The binder covers a patch of β-strands and neighbouring loops on a family M23 peptidase from Chryseobacterium, a surface that mixes nonpolar, polar and charged side chains.

Target sequence: MMKYKLFIIAATIWSGCYSQKKLPMKDCSCYFNIDSLSQRPYYSPNYSLTINSDKPEIMSLSKGVVSKIINSNGVLSVIIRSDNLFYIYSDISVFSKKIKANKNVSKGDVIGKGIKSQNIYSSQLQIYKGSNIISDTNKYVSCEFIKK

Starting minibinder, 93 residues: EEEKVIALKELSVELRADIEFTIRRFAKEKGLKPYGKILKAEGISEPSVRVLRLSEDEAILSFYVENEGKVYRAILKTKGDDILEYRIYPVEQ

Co-folded model of the target and the binder:
């Protein structure tokens, strides 16, 4: 009886160590929103990464400054600027209280909660380096990457 | 008072993001897919906007968006990195 409780705690600690890396959401999976069926002539910001998790929290991948807050009909987005990198977190249902224009954030800070659909929480990530959207956004996160 | 045409990526990332979410909001309100294509101007090899400066930090931006085979004109009044007001409407004919 007592021994399986210690084993469960040890397993939880081990899983916690894995979650300390570049995780925008705990135990996440991700895929690019680039719709292969819609063809590239739709040049909105491509390379948006959809991030799914069974946990709601969205965590900052970087330390930085909140440079822009966008509210589109109650769906929230935030840009966190870290030197010449701009992290655009989208599909946020509610911000954490510390998310305000010009406020500093630390790496790992909870930004807000993803949007829930059927027991899955989702958010989106785009990254700009200078003025250019990057195409390898999946390399900035430690999510299980799913092609298609 | 001639409009200047620039590539979309010459705008700040903050303004470009705001433009993109504005286009997505318009598409959603019209029941369209949320990824309209900003068209390029003649003589520019990438998506572009026409800019009419009103003051040091205020401008009128205009461009065309194609969504599901239909073309729309977008006109934005901006101040710095913020959109103050916008209109998006279909282009007839």

Every structure and outcome here is computed from a model of the interface, and none is measured. Residues belong to the binder unless marked as the target's. Each trial modifies the best design so far, called the baseline, and is compared with it.

Were the binder to carry glutamine in place of Phe21 and methionine in place of Tyr35, how would it fare?

Prediction: Likely far worse than the baseline. Phe21, on the first helix, rests against target Ile70, Ser77 and Ser90, while loop residue Tyr35 only grazes target Asp35. The variant cannot be placed reliably on the target. Polar glutamine may suit that isoleucine poorly, though neither substitution is tested alone.

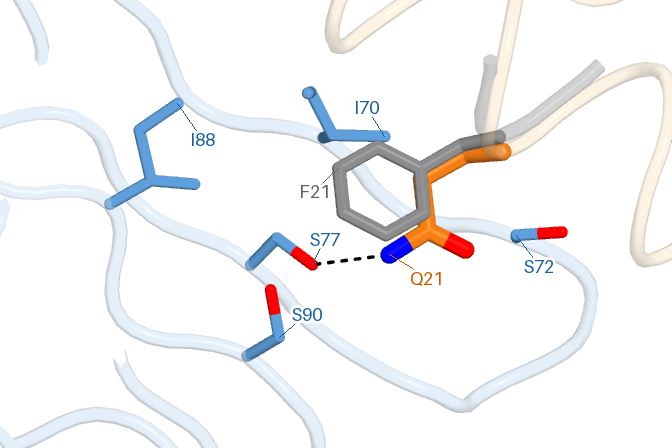
Glutamine in place of Phe21 near target Ile70, Ser77 and Ser90, with the old side chain gray, the new one orange and target residues blue. These views use one predicted model apiece and draw its polar contacts as dashes; a bond that most other predictions lack is treated as absent in the text.

Is binding preserved with glutamine in place of Lys9 and leucine in place of Val13?

Prediction: No, it is sharply reduced. Loop residue Lys9 hydrogen-bonds to target Asn132, and helical Val13 sits against target Phe86 and Tyr128. The variant has no dependable binding position. Leucine may crowd those rings, but either substitution could be responsible.

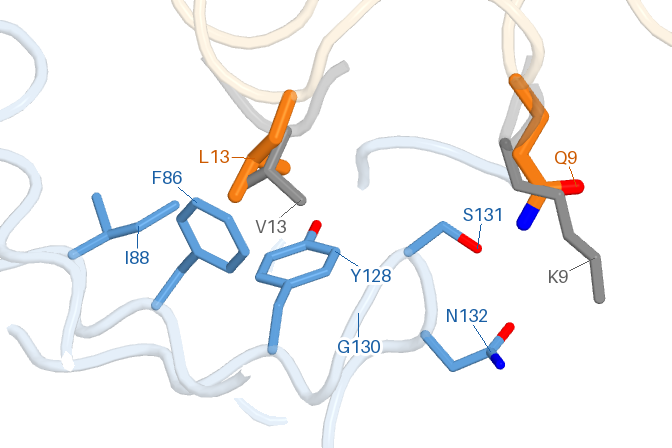
Glutamine in place of Lys9 and leucine in place of Val13, near target Phe86, Tyr128 and Asn132.

In what direction, if any, would proline in place of Lys40 move binding?

Prediction: It stays about where it is. Neither side chain keeps a contact with the target from this loop, and the baseline is unchanged.

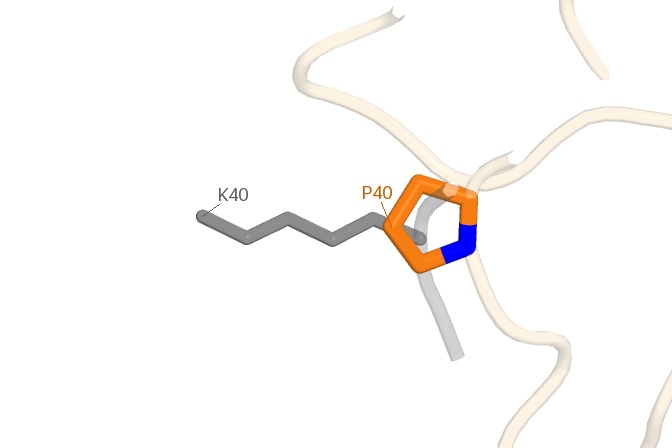
Proline in place of Lys40, with no target residue close enough to draw.

Does the variant with leucine in place of Lys9 and glycine in place of Glu20 bind less well than the baseline?

Prediction: Yes, much less well, and its placement becomes uncertain. Leucine cannot supply lysine's hydrogen bond to target Asn132. Glu20 has no lasting contact to lose, but flexible glycine may weaken the helix.

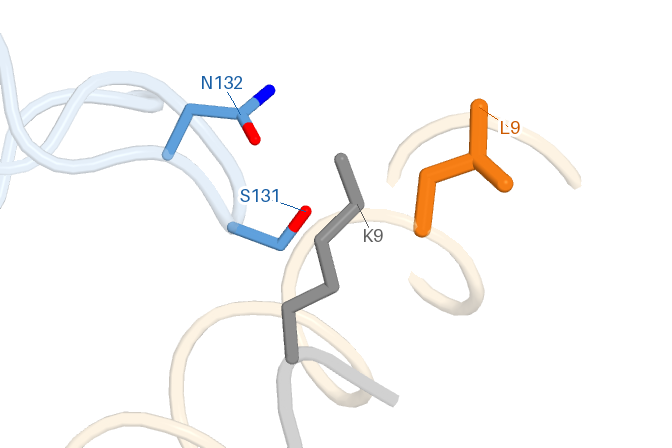
Leucine in place of Lys9, overlaid on the baseline pose beside target Ser131 and Asn132.

With methionine in place of Phe21 and histidine in place of Arg25, is binding tightened or loosened?

Prediction: Tightened, by the look of it, and both substitutions are kept. Met21 still touches target Ile70 and adds a backbone hydrogen bond to target Ser72. One helical turn along, His25 meets and hydrogen-bonds to target Asn73, which arginine only brushes. The binder shifts, moving Glu14 from target Phe86 to target Ile79 and bringing Asp18 against target Ile70. Flexible, nonpolar methionine may permit this fit, though the credit cannot be divided.

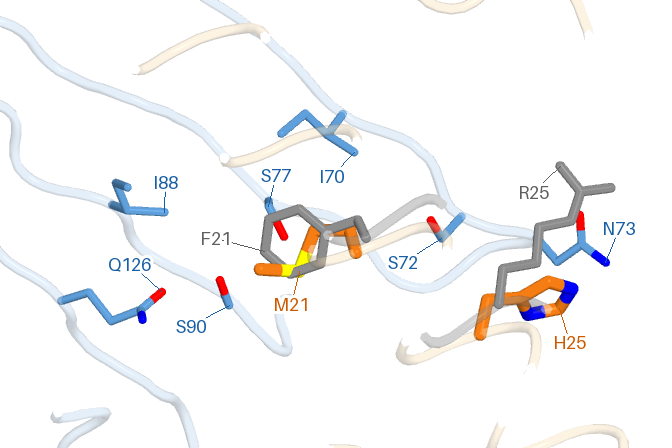
Methionine in place of Phe21 and histidine in place of Arg25, near target Ile70, Ser72 and Asn73.

Were the binder to carry tryptophan in place of Glu14 and histidine in place of Arg24, how would it fare?

Prediction: Likely far worse than the baseline. On the helix, Trp14 reaches target Phe86 but gives up glutamate's hydrogen bond to target Ser67. His24 trades a salt bridge with target Asp91 for a hydrogen bond and packing, and Met21 loses its backbone bond. These polar losses may outweigh the gains, which include a salt bridge from Lys28 to target Asp91.

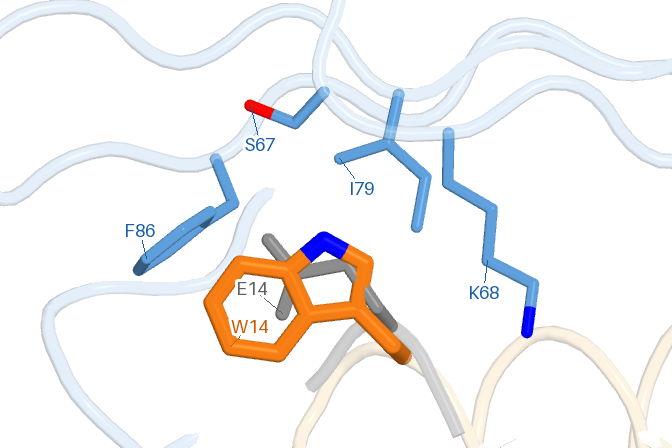
Tryptophan in place of Glu14, near target Ser67, Lys68, Ile79 and Phe86.

Is binding preserved with aspartate in place of Arg16 and tyrosine in place of Lys37?

Prediction: No, it falls steeply. Arg16 lies against target Tyr128 and hydrogen-bonds to the backbone of target Ser131, while loop residue Lys37 skims target Tyr43 and Ser44. No convincing complex emerges for the variant. Aspartate may unsettle the helix, or tyrosine may be too bulky.

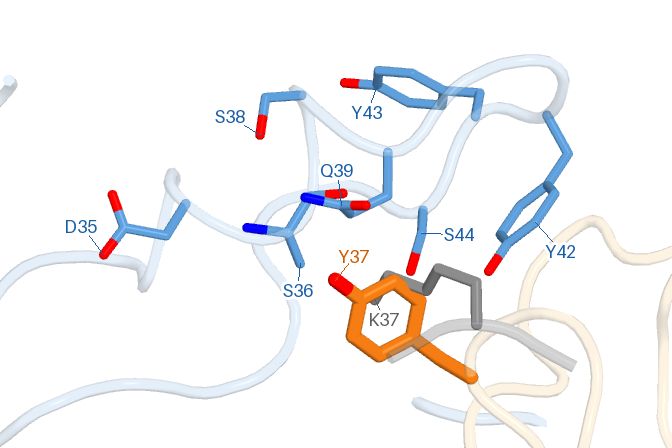
Tyrosine in place of Lys37, near target Tyr42, Tyr43 and Ser44.

In what direction, if any, would histidine in place of Lys37 and tryptophan in place of Tyr86 move binding?

Prediction: Upward, and both join the baseline. His37 settles against target Tyr43, which lysine hardly reaches. Glu20 gains a hydrogen bond to target Asn46, while His25 loses its bond to target Asn73. Strand position 86 has no regular target contact before or after, so histidine's compact ring is the likelier cause.

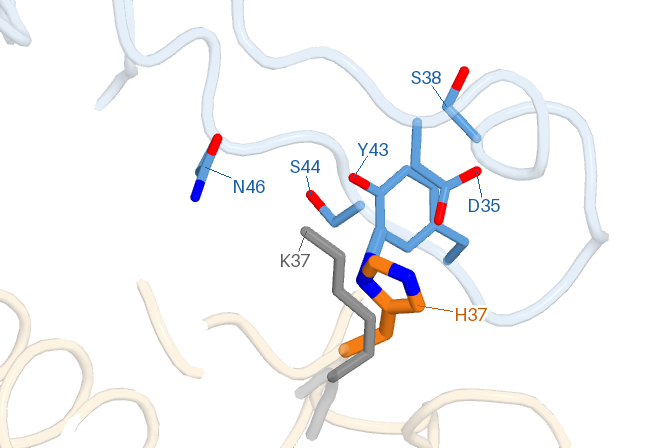
Histidine in place of Lys37, near target Tyr43, Ser44 and Asn46.

Does the variant with methionine in place of Val13 and asparagine in place of Lys28 bind less well than the baseline?

Prediction: Yes, far less well. Met13 touches the same target rings as valine, and neither residue at helix position 28 holds a contact. However, Glu14 leaves target Ile79 and Glu20 loses its bond to target Asn46. The longer methionine may nudge the helix out of position.

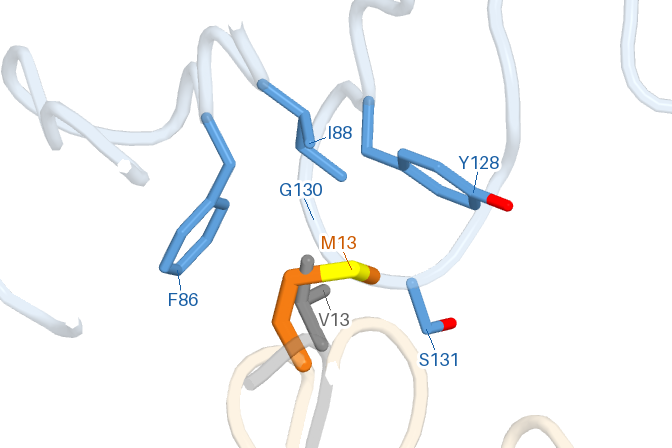
Methionine in place of Val13, near target Phe86, Ile88 and Tyr128.

With leucine in place of Arg16 and arginine in place of Glu66, is binding tightened or loosened?

Prediction: Loosened, it seems. Leu16 lets go of target Tyr128 and Ser131. On the third strand, Arg66 touches and hydrogen-bonds to target Tyr43 but forfeits glutamate's salt bridge with target Arg40. Bringing two positive charges together is a plausible cost, though this trial does not isolate it.

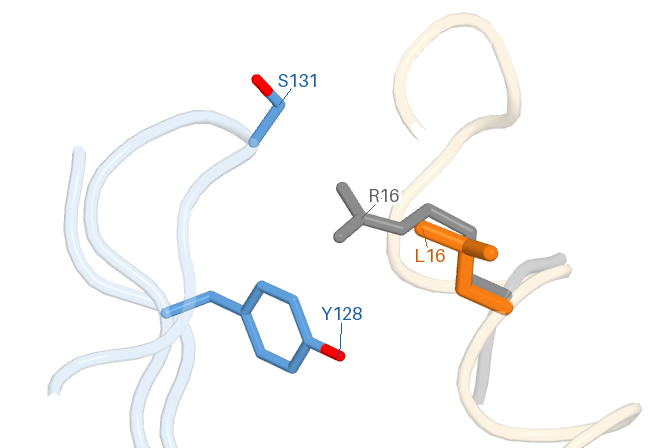
Leucine in place of Arg16, near target Tyr128 and Ser131.

Were the binder to carry arginine in place of Lys28, how would it fare?

Prediction: Likely better than the baseline, and the substitution is carried forward. Where lysine has no persistent partner, Arg28 forms a salt bridge with target Asp91, probably helped by its longer reach and broad charged group. Leu39 also comes to rest on target Tyr42.

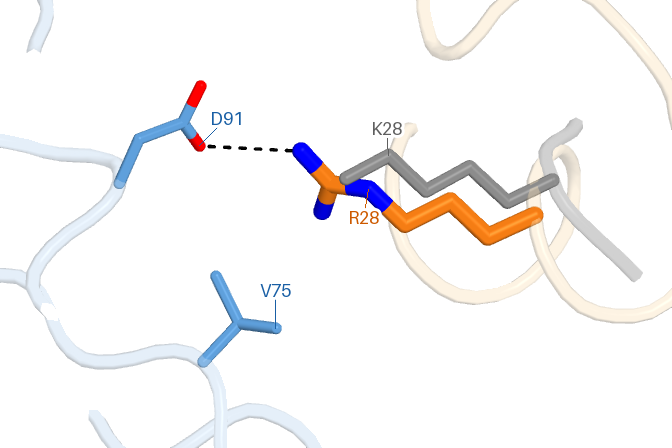
Arginine in place of Lys28, near target Val75 and Asp91.

Is binding preserved with proline in place of Lys40 on this baseline?

Prediction: Preserved and improved, so proline stays. Unlike in the earlier trial, Lys40 now lies against target Tyr42. Pro40 keeps that contact, while Leu39 loses its own. Proline's ring may suit the aromatic surface or stiffen the loop, which could matter only once this position meets the target.

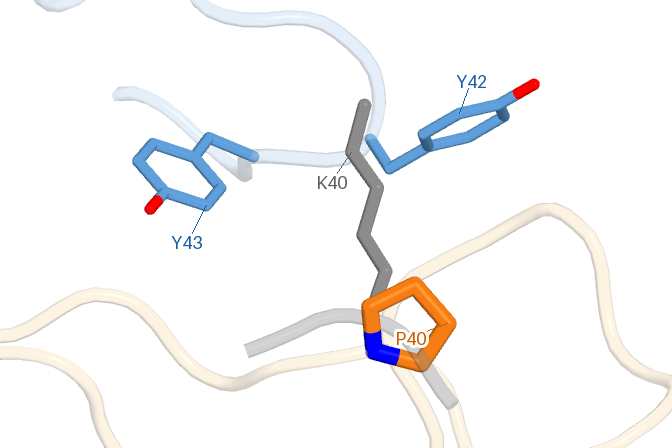
Proline in place of Lys40, near target Tyr42 and Tyr43.

In what direction, if any, would glutamine in place of Arg16 move binding?

Prediction: Neither way to speak of, and Arg16 remains. Glutamine makes only glancing contact with target Tyr128 and Ser131, so arginine's packing and hydrogen bond appear dispensable. Their loss alone is therefore unlikely to explain the earlier setbacks involving this position.

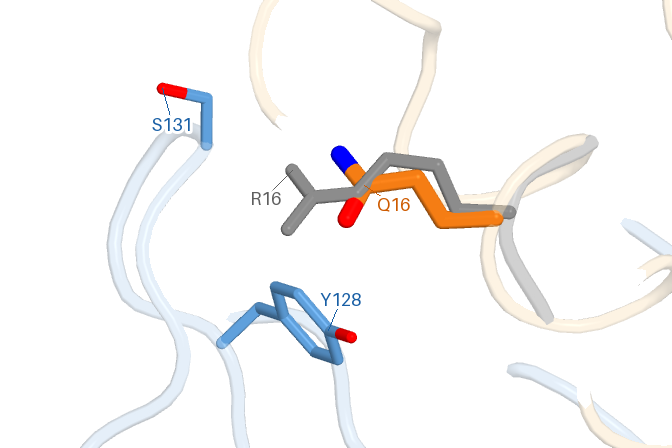
Glutamine in place of Arg16, near target Tyr128 and Ser131.

Does the variant with proline in place of Arg53 and valine in place of Leu61 bind less well than the baseline?

Prediction: No, about as well. Neither strand position engages the target before or after, and neither substitution is kept.

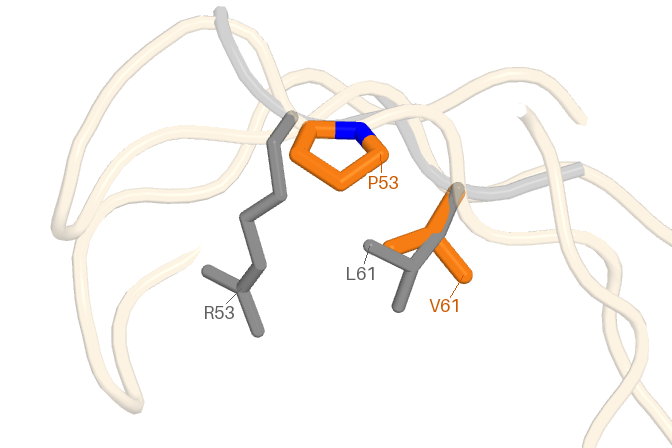
Proline in place of Arg53 and valine in place of Leu61, with no target residue near enough to show.

With lysine in place of His37 and glutamate in place of Pro47, is binding tightened or loosened?

Prediction: Greatly loosened, by the look of it. Lys37 gives up histidine's packing against target Tyr43, Glu47 drops proline's contact with target Ser44, and Glu66 loses a hydrogen bond to target Tyr43. Together, the long charged side chains seem to fit this target loop less snugly than the rings they replace.

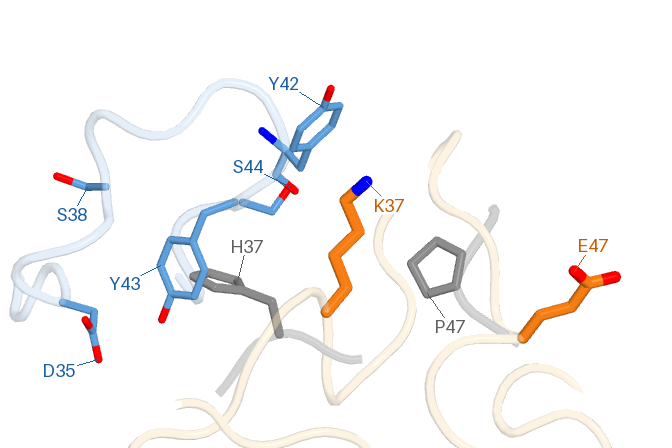
Lysine in place of His37 and glutamate in place of Pro47, near target Tyr42, Tyr43 and Ser44.

The best design overall carries Met21, His25, Arg28, His37, Pro40 and Trp86. It is predicted to bind far better than the starting design, with a confidently modelled interface.

Final sequence: EEEKVIALKELSVELRADIEMTIRHFAREKGLKPYGHILPAEGISEPSVRVLRLSEDEAILSFYVENEGKVYRAILKTKGDDILEWRIYPVEQ

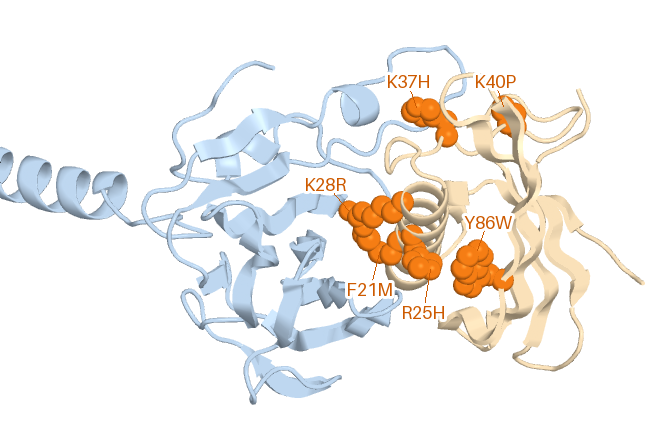
The whole final complex, with the target pale blue, the binder pale orange and side chains that differ from the start as orange spheres.

What does this target want from a binder?

The predictions favor a helix with compact, nonpolar Val13 against target Phe86 and Tyr128, and Met21 on target Ile70 together with His25 at target Asn73. Polar partners surround them: Glu14 for target Ser67, Asp18 and strand residue Asp82 for target Lys68, Glu20 and Arg24 for the region around target Gln126, and Arg28 for target Asp91. Along the target loop from Arg40 to Ser44, they favor small rings at binder positions 37, 40 and 47 and an acid at 66. Position 16 tolerates glutamine.

They disfavor variants with larger side chains at 13 or 14, glycine at 20, glutamine at 21, arginine at 66, or long charged residues at 37 and 47. Each of these warnings comes from paired substitutions, and only Arg28 and Pro40 show a predicted benefit when introduced alone.